Biochemist: The target chain ends in a phenylalanine, a large hydrophobic residue in a site otherwise rich in arginine. The protein is a DUF83 domain-containing protein from Euryarchaeota, and the design is a 90-residue minibinder.

Target sequence: MTDYIPVSGVVACHICPRRYYFERSEEHPESPRYTVCKQVSTHLGELLEAEQIWQEILCVLPEAAEDVRELFDECVAACSETKWERPVQVDLAVESDTLGIRGRVDKIFEDGTFAVTRSSAAPKAGVYNTDRLRIACYVACLKETLGRPVAGGYVEYVASGVCRYVEPQPRDRREMIKAIRAAKRVVAGELPPRPLRAPCEGCPHLERCTAGPRRLSDLF

Starting binder: GLEEIFEDFLEEYEERREEAVEDELEDLLSDFENGTLSPINRELLQDVKTPEDMEEFMEDEREELREDLEKEYKVYYKRRRRLRRRLAAA

Modelled complex:
Amino acid sequence: MTDYIPVSGVVACHICPRRYYFERSEEHPESPRYTVCKQVSTHLGELLEAEQIWQEILCVLPEAAEDVRELFDECVAACSETKWERPVQVDLAVESDTLGIRGRVDKIFEDGTFAVTRSSAAPKAGVYNTDRLRIACYVACLKETLGRPVAGGYVEYVASGVCRYVEPQPRDRREMIKAIRAAKRVVAGELPPRPLRAPCEGCPHLERCTAGPRRLSDLF
Amino acid sequence: GLEEIFEDFLEEYEERREEAVEDELEDLLSDFENGTLSPINRELLQDVKTPEDMEEFMEDEREELREDLEKEYKVYYKRRRRLRRRLAAA
């Protein structure tokens, strides 16, 4: 278990392998935004009683609650317009010994599909590529943990009140394997090349990230 | 000159990138043909059933490398053009 890379780490490495390299040994607490979305998500499939849910959020985020009230209101309003399925199991710990990854699946449904709760706003259509990667990882983990076929899963964009199905395609599995192998090399201490495009704005590692070129673009 | 040094570097860089991918594909193809794929490589090739599927997979990987290199070249030429403008302005 401790040698396995969390799905969140695989995704972080895919977004920026250099940032993952610098942060590979750190714990990453859940953001207040995720906490709000997760709390609302636990009530989906029932009538959303906004005041009750808000009181739960105040208990979890006593110092940050005022900063997230507007987000909470948006989540409740958006989610009230969609019909949601109730899970039969929540927060299932999963792993793939084959891939050396582990994670936690937010919801398992009666038909064997699953959902992952996201705090980002939904894209115009479909799902973000990083969410396709998450789903592919969870499908692989669930197949192994549950011992049965899993074709795909849902991405819950709680702030947008939508739930979108993803069935991993061959390309998604190729990308997953590449991302996992890259993450394993980083965890082993290999300095990865700088990606062509990464969210460098606000990155705390900008100064030390310029070490040694690994790609053509790193020359300049 | 400086231009020639950059062109020599580009050629060596491209060769190393291409060789690395070809070496990986060669090993993967051998394991596929001999039925000795590791569990992770069976997951990678889960949708590859026939030799024709394997040929398609390999060509897709080569095309992905070409696309990556093209993106790197676009960034490289953009920065090189910026440098040349700086030197000309001096």

How do the two meet?

Structural biologist: That phenylalanine, Phe220, lies against the binder's Phe6, Tyr76 and Arg79. The binder's second helix rests on target Ile177, and its third presents glutamates to a basic stretch around target Arg174. All the structures and outcomes here are computed predictions, with no experimental test behind them.

Biochemist: What happens on mutating the binder's glutamine 46 to glutamate?

Structural biologist: Gln46 sits in a loop, against target Arg173. The mutant ranks about the same, so the starting design remains our baseline, the best so far, on which each mutant is built. Glu46 trades that contact for a salt bridge with target Lys143, apparently an even exchange.

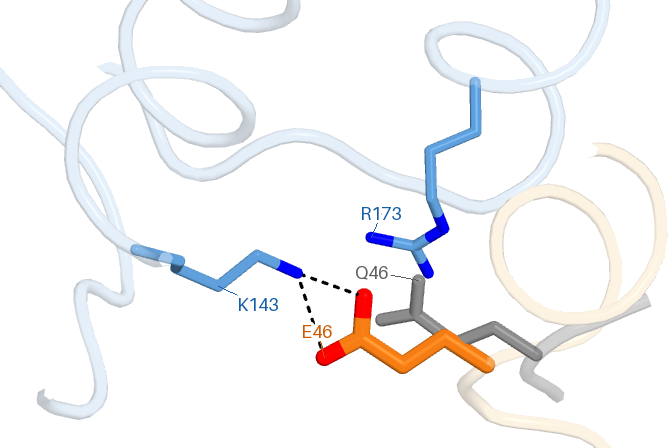
Glutamine 46 to glutamate, with the old side chain in gray, the new one in orange, and target Lys143 and Arg173 in blue. Only one of the repeated predictions is pictured each time, with dashes for its possible hydrogen bonds; the text goes by what most predictions agree on, which may be fewer bonds.

Biochemist: And glutamate 72 to aspartate?

Structural biologist: Glu72, in the third helix, touches Leu196 in a target loop. Predicted affinity increases, and Asp72 joins the baseline. It keeps the leucine contact and forms a salt bridge with target Arg197, as does binder Asp68. The shorter side chain probably places its charge better for that arginine.

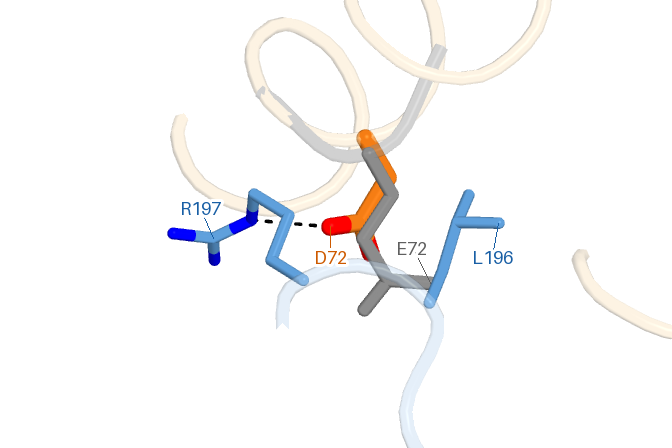
Glutamate 72 to aspartate beside target Leu196 and Arg197, with the old binder laid onto the new pose.

Biochemist: What about asparagine 41 to aspartate?

Structural biologist: Asn41, in the second helix, hydrogen-bonds to target Arg181. The ranking is essentially unchanged, so asparagine stays. Asp41 makes a salt bridge with the same arginine, but the attraction may only repay the cost of drawing a charge out of water.

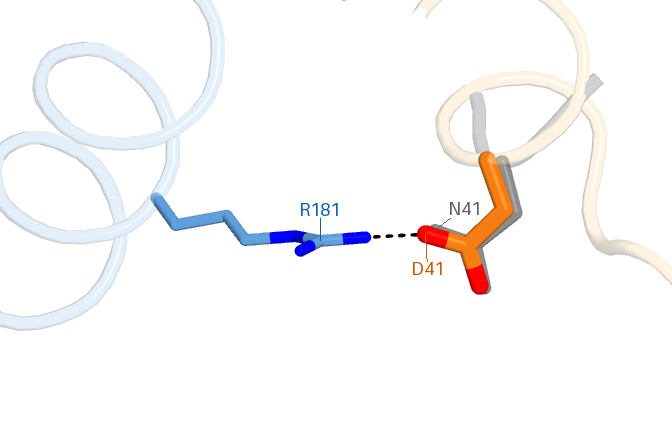
Asparagine 41 to aspartate, with target Arg181.

Biochemist: How does glutamine 46 to aspartate fare?

Structural biologist: This replaces the loop glutamine lying against target Arg173. The mutant is predicted to bind more weakly and is dropped. Asp46 still touches Arg173, and binder Asp47 gains contact with target Pro170, so the contacts do not explain the loss.

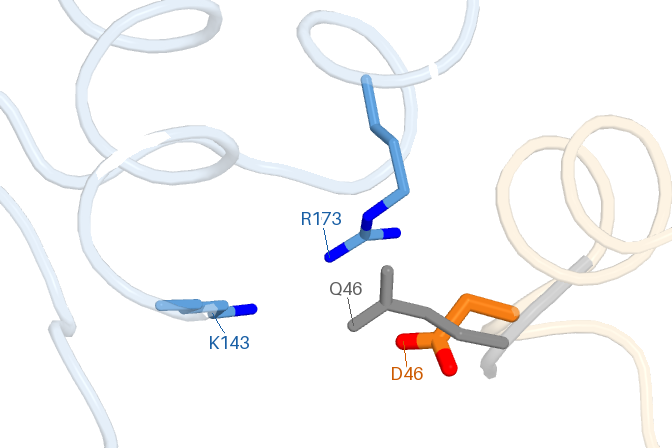
Glutamine 46 to aspartate, with target Lys143 and Arg173.

Biochemist: What does glutamate 43 to tryptophan do?

Structural biologist: Glu43, in the second helix, forms a salt bridge with target Lys143. Predicted affinity holds about level, and the baseline keeps glutamate. Trp43 spreads across target Thr98, Leu99, Ala140, Arg173, Met176 and Ile177, but the bridge disappears and binder Gln46 leaves Arg173. Those losses may cancel the extra packing.

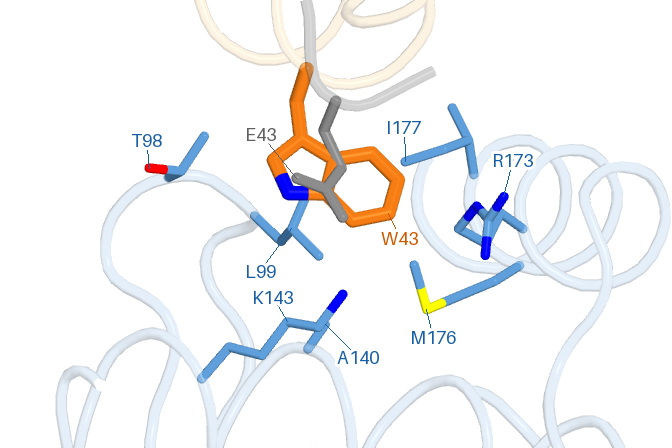
Glutamate 43 to tryptophan among target Thr98, Leu99, Ala140, Lys143, Arg173, Met176 and Ile177.

Biochemist: And aspartate 72 to alanine?

Structural biologist: Asp72 touches target Leu196 and pairs with Arg197. This mutant ranks worse, so aspartate stays. Ala72 only grazes target Leu196 and Phe220, while binder Asp68 and Val75 also lose hold of Arg197. New packing elsewhere on target Leu219 and Phe220 apparently cannot replace the interactions around that arginine.

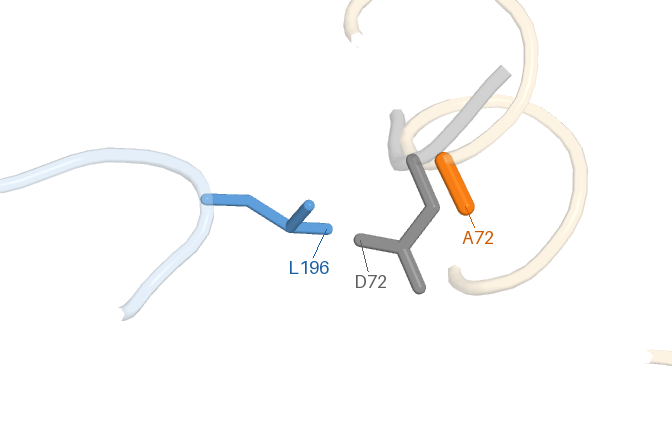
Aspartate 72 to alanine near target Leu196, with the old binder laid onto the new pose.

Biochemist: What about glutamate 61 to alanine?

Structural biologist: Glu61, in the third helix, lies against target Arg174 and forms salt bridges with it and Lys178. The mutant is predicted to bind more tightly and becomes the baseline. Ala61 just brushes Arg174, and binder Gln46 gains a hydrogen bond to target Lys143. The contacts give no clear reason; perhaps the glutamate is crowded there, at a cost greater than its bridges return.

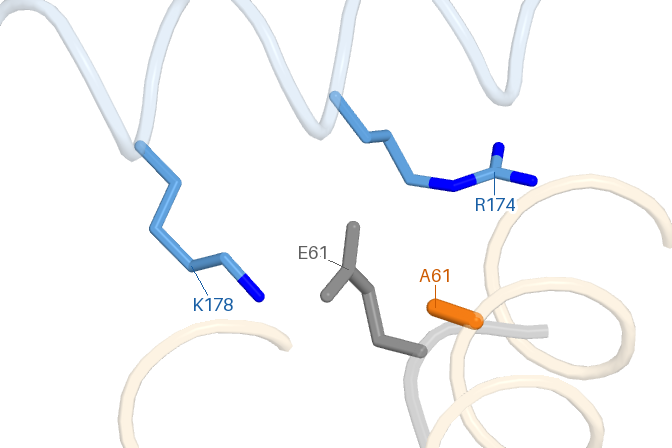
Glutamate 61 to alanine, with target Arg174 and Lys178.

Biochemist: How about glutamine 46 to phenylalanine?

Structural biologist: Gln46 now hydrogen-bonds to target Lys143 as well as touching Arg173. There is no real change in predicted affinity, and glutamine remains. Phe46 keeps only the Arg173 contact, suggesting that the hydrogen bond is worth little or that the ring compensates.

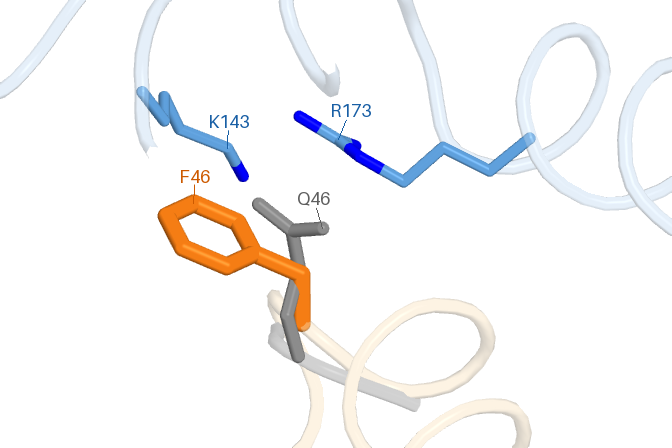
Glutamine 46 to phenylalanine, with target Lys143 and Arg173.

Biochemist: What comes of phenylalanine 57 to tyrosine?

Structural biologist: Phe57, in the third helix, rests on target Arg174. Tyrosine ranks better and is carried forward. It touches target Pro170 as well as Arg174. Binder Asp60 takes over from Glu64 in pairing with target Arg171, and binder Leu44 reaches target Arg173. Plausibly, an uncharged side chain with a polar group suits this arginine-lined surface better than a bare ring.

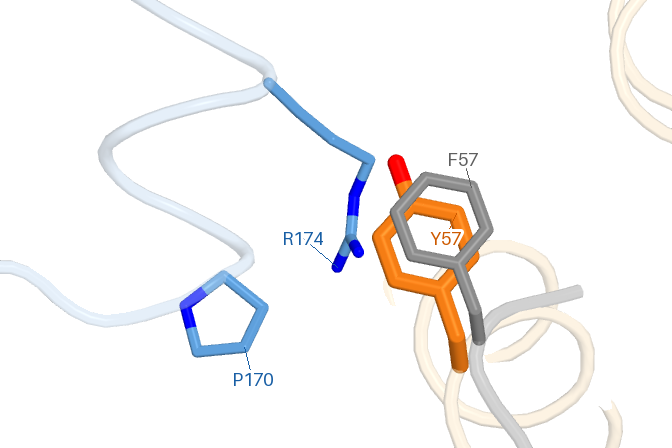
Phenylalanine 57 to tyrosine, with target Pro170 and Arg174.

Biochemist: And valine 75 to leucine?

Structural biologist: Val75, further along that helix, touches target Leu196 and Arg197. The two versions rank about equally, so valine stays. Leu75 contacts only Leu196, and its added bulk seems to find nothing useful to fill.

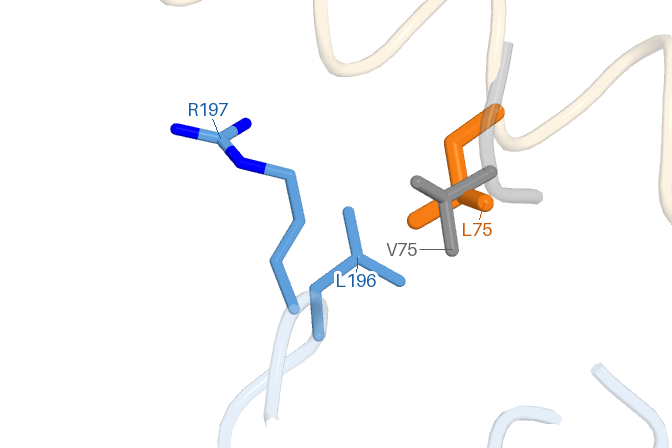
Valine 75 to leucine, with target Leu196 and Arg197.

Biochemist: What does isoleucine 40 to valine do?

Structural biologist: Ile40, in the second helix, sits against target Thr98, Leu99 and Ile177. Predicted binding is much the same, and the baseline stands. Val40 loses Thr98 but keeps the two hydrophobic partners, which probably matter more. Elsewhere, binder Phe6 picks up target Leu216.

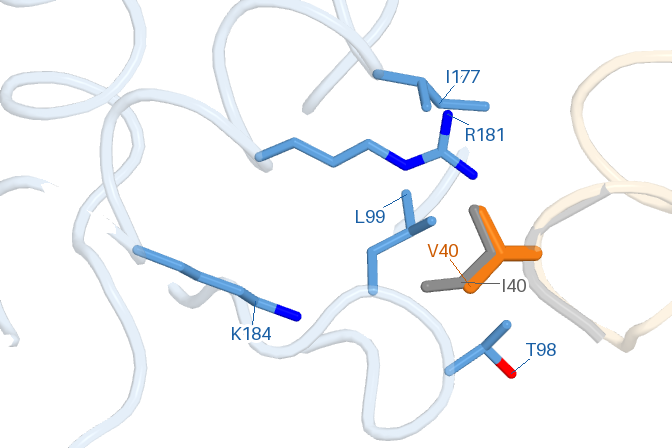
Isoleucine 40 to valine, with target Thr98, Leu99, Ile177, Arg181 and Lys184.

Biochemist: How about asparagine 41 to glutamate?

Structural biologist: Asn41 has its hydrogen bond to target Arg181. The mutant ranks level with the baseline and is not kept. Glu41 finds no lasting partner, and binder Ile40 slips off target Thr98 and Leu99. Since asparagine, aspartate and glutamate all fare alike, the link to Arg181 seems to contribute little.

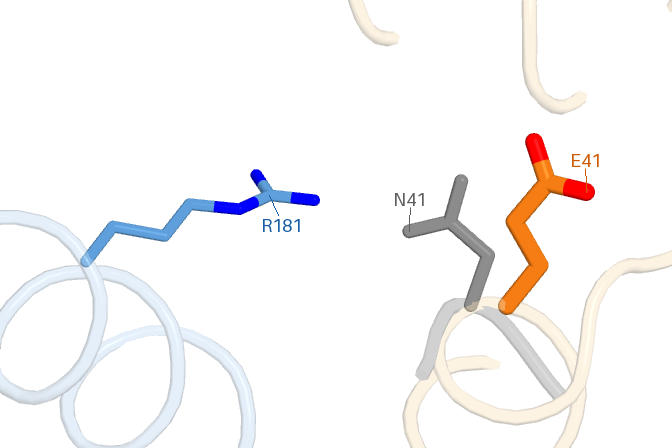
Asparagine 41 to glutamate, with target Arg181.

Biochemist: What about tyrosine 57 to glutamine?

Structural biologist: Tyr57 lies against target Pro170 and Arg174. Predicted affinity hardly moves, and tyrosine stays. Gln57 hydrogen-bonds to Arg174, which may substitute for the ring's packing. Binder Asp60 loses its salt bridges, while Glu64 regains one with target Arg171.

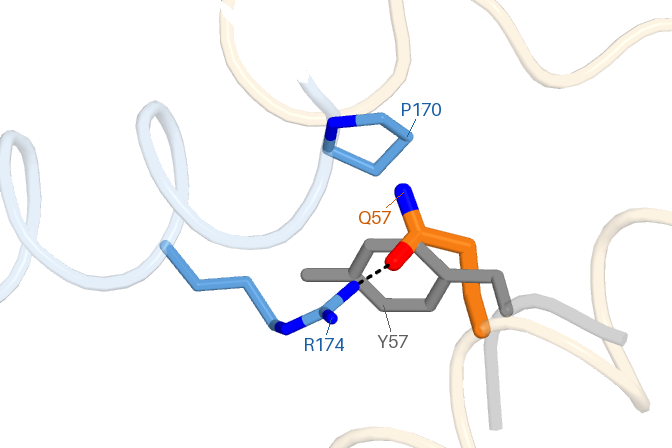
Tyrosine 57 to glutamine, with target Pro170 and Arg174.

Biochemist: And tyrosine 57 to arginine?

Structural biologist: The starting point is again the ring on target Pro170 and Arg174. Predicted affinity decreases sharply, and the mutation is discarded. Arg57 still touches Arg174, but this sets two positive charges side by side, so repulsion is the likely cause. Binder Ile40, Leu44 and Asp60 also lose their packing against target Thr98, Arg173 and Arg171, respectively.

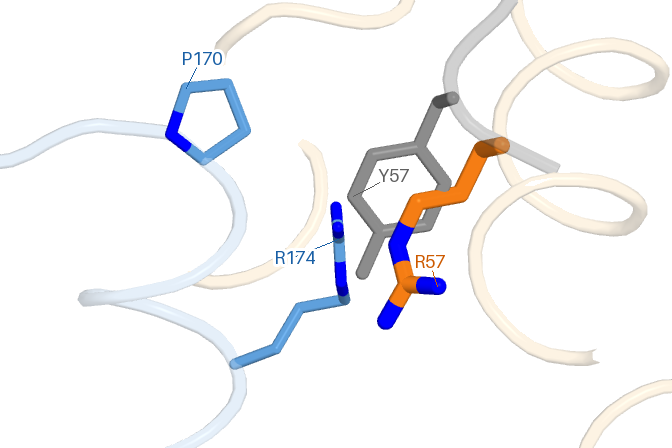
Tyrosine 57 to arginine, with target Pro170 and Arg174.

Biochemist: How does glutamate 64 to aspartate fare?

Structural biologist: Glu64, in the third helix, touches target Arg171 and pairs with Arg174, close to the like charge of target Glu175. The mutant ranks about the same, leaving the baseline as it is. Asp64 bridges to both arginines, but binder Asp60 loses Arg171, so the acids appear simply to hand over a partner.

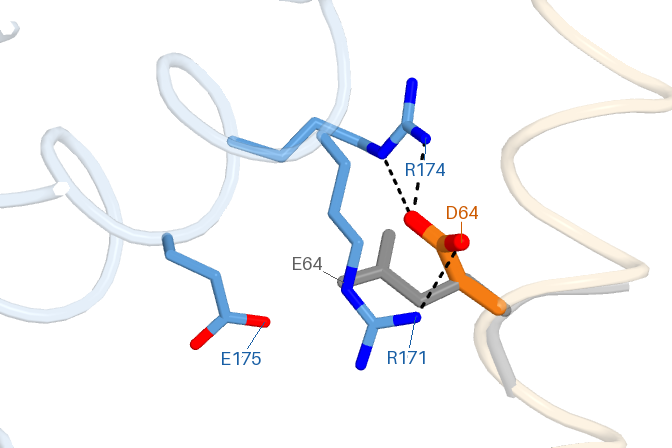
Glutamate 64 to aspartate, with target Arg171, Arg174 and Glu175.

Biochemist: What happens with tyrosine 57 to tryptophan?

Structural biologist: Tyr57 spans target Pro170 and Arg174. The mutant is predicted to bind about as tightly, so tyrosine is retained. Trp57 keeps only Arg174, and binder Asp60 parts from target Arg171. Neither lost contact seems essential. Tyrosine, glutamine and tryptophan are all uncharged and able to hydrogen-bond, which may be what counts here.

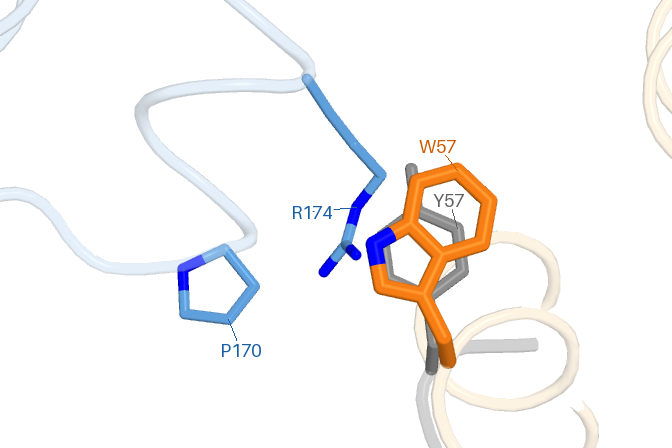
Tyrosine 57 to tryptophan, with target Pro170 and Arg174.

Biochemist: And arginine 80 to tyrosine?

Structural biologist: Arg80, in the third helix, has no stable contact with the target. Predicted affinity increases, and Tyr80 enters the baseline. Its ring settles against target Phe220, which binder Ile5 now touches too, although binder Arg79 loses a hydrogen bond to the backbone of target Leu196. Fuller burial of the terminal phenylalanine probably explains the gain.

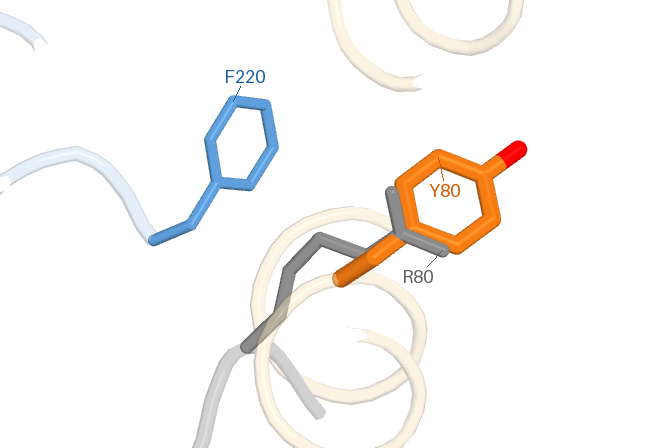
Arginine 80 to tyrosine, with target Phe220.

Biochemist: Which design is best overall?

Structural biologist: The one combining glutamate 72 to aspartate, glutamate 61 to alanine, phenylalanine 57 to tyrosine and arginine 80 to tyrosine. It ranks far better than the start, and its interface is predicted with confidence.

Its sequence is: GLEEIFEDFLEEYEERREEAVEDELEDLLSDFENGTLSPINRELLQDVKTPEDMEEYMEDAREELREDLEKDYKVYYKRYRRLRRRLAAA

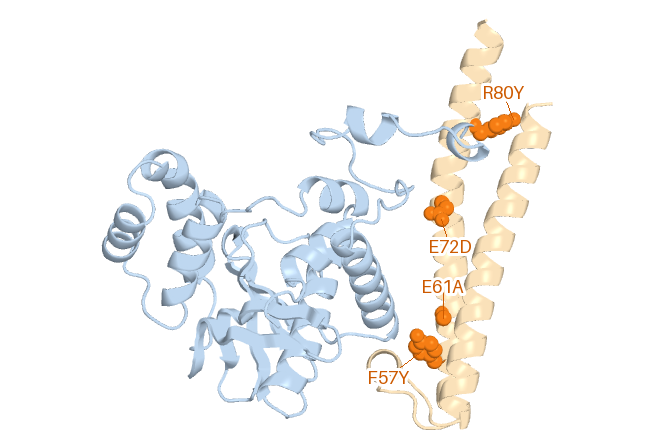
The final complex, with the target in pale blue, the binder in pale orange, and side chains that differ from the start as orange spheres.

Biochemist: So what does this target want from a binder?

Structural biologist: The predictions favor a hydrophobic, largely aromatic enclosure for target Phe220, built from binder Ile5, Phe6, Phe9, Tyr76 and Tyr80. Beside target Leu196 and Arg197, they favor a short acid at binder position 72, where aspartate outranks both glutamate and alanine.

Facing target Arg174, they prefer small alanine to glutamate at 61, and an uncharged side chain with a polar group at 57. Binder Asp60, Glu64 and Glu67 supply the negative charge around target Arg171 and Arg174. On the second helix, hydrophobic Ile40 and Leu44 cover target Ile177, with valine an acceptable substitute at 40, while position 41 tolerates asparagine or either acid.

The predictions argue most strongly against arginine at 57, and also against aspartate at 46 or removing the acid at 72. They give no automatic reward for a new salt bridge or a bigger side chain, particularly one that displaces an existing contact.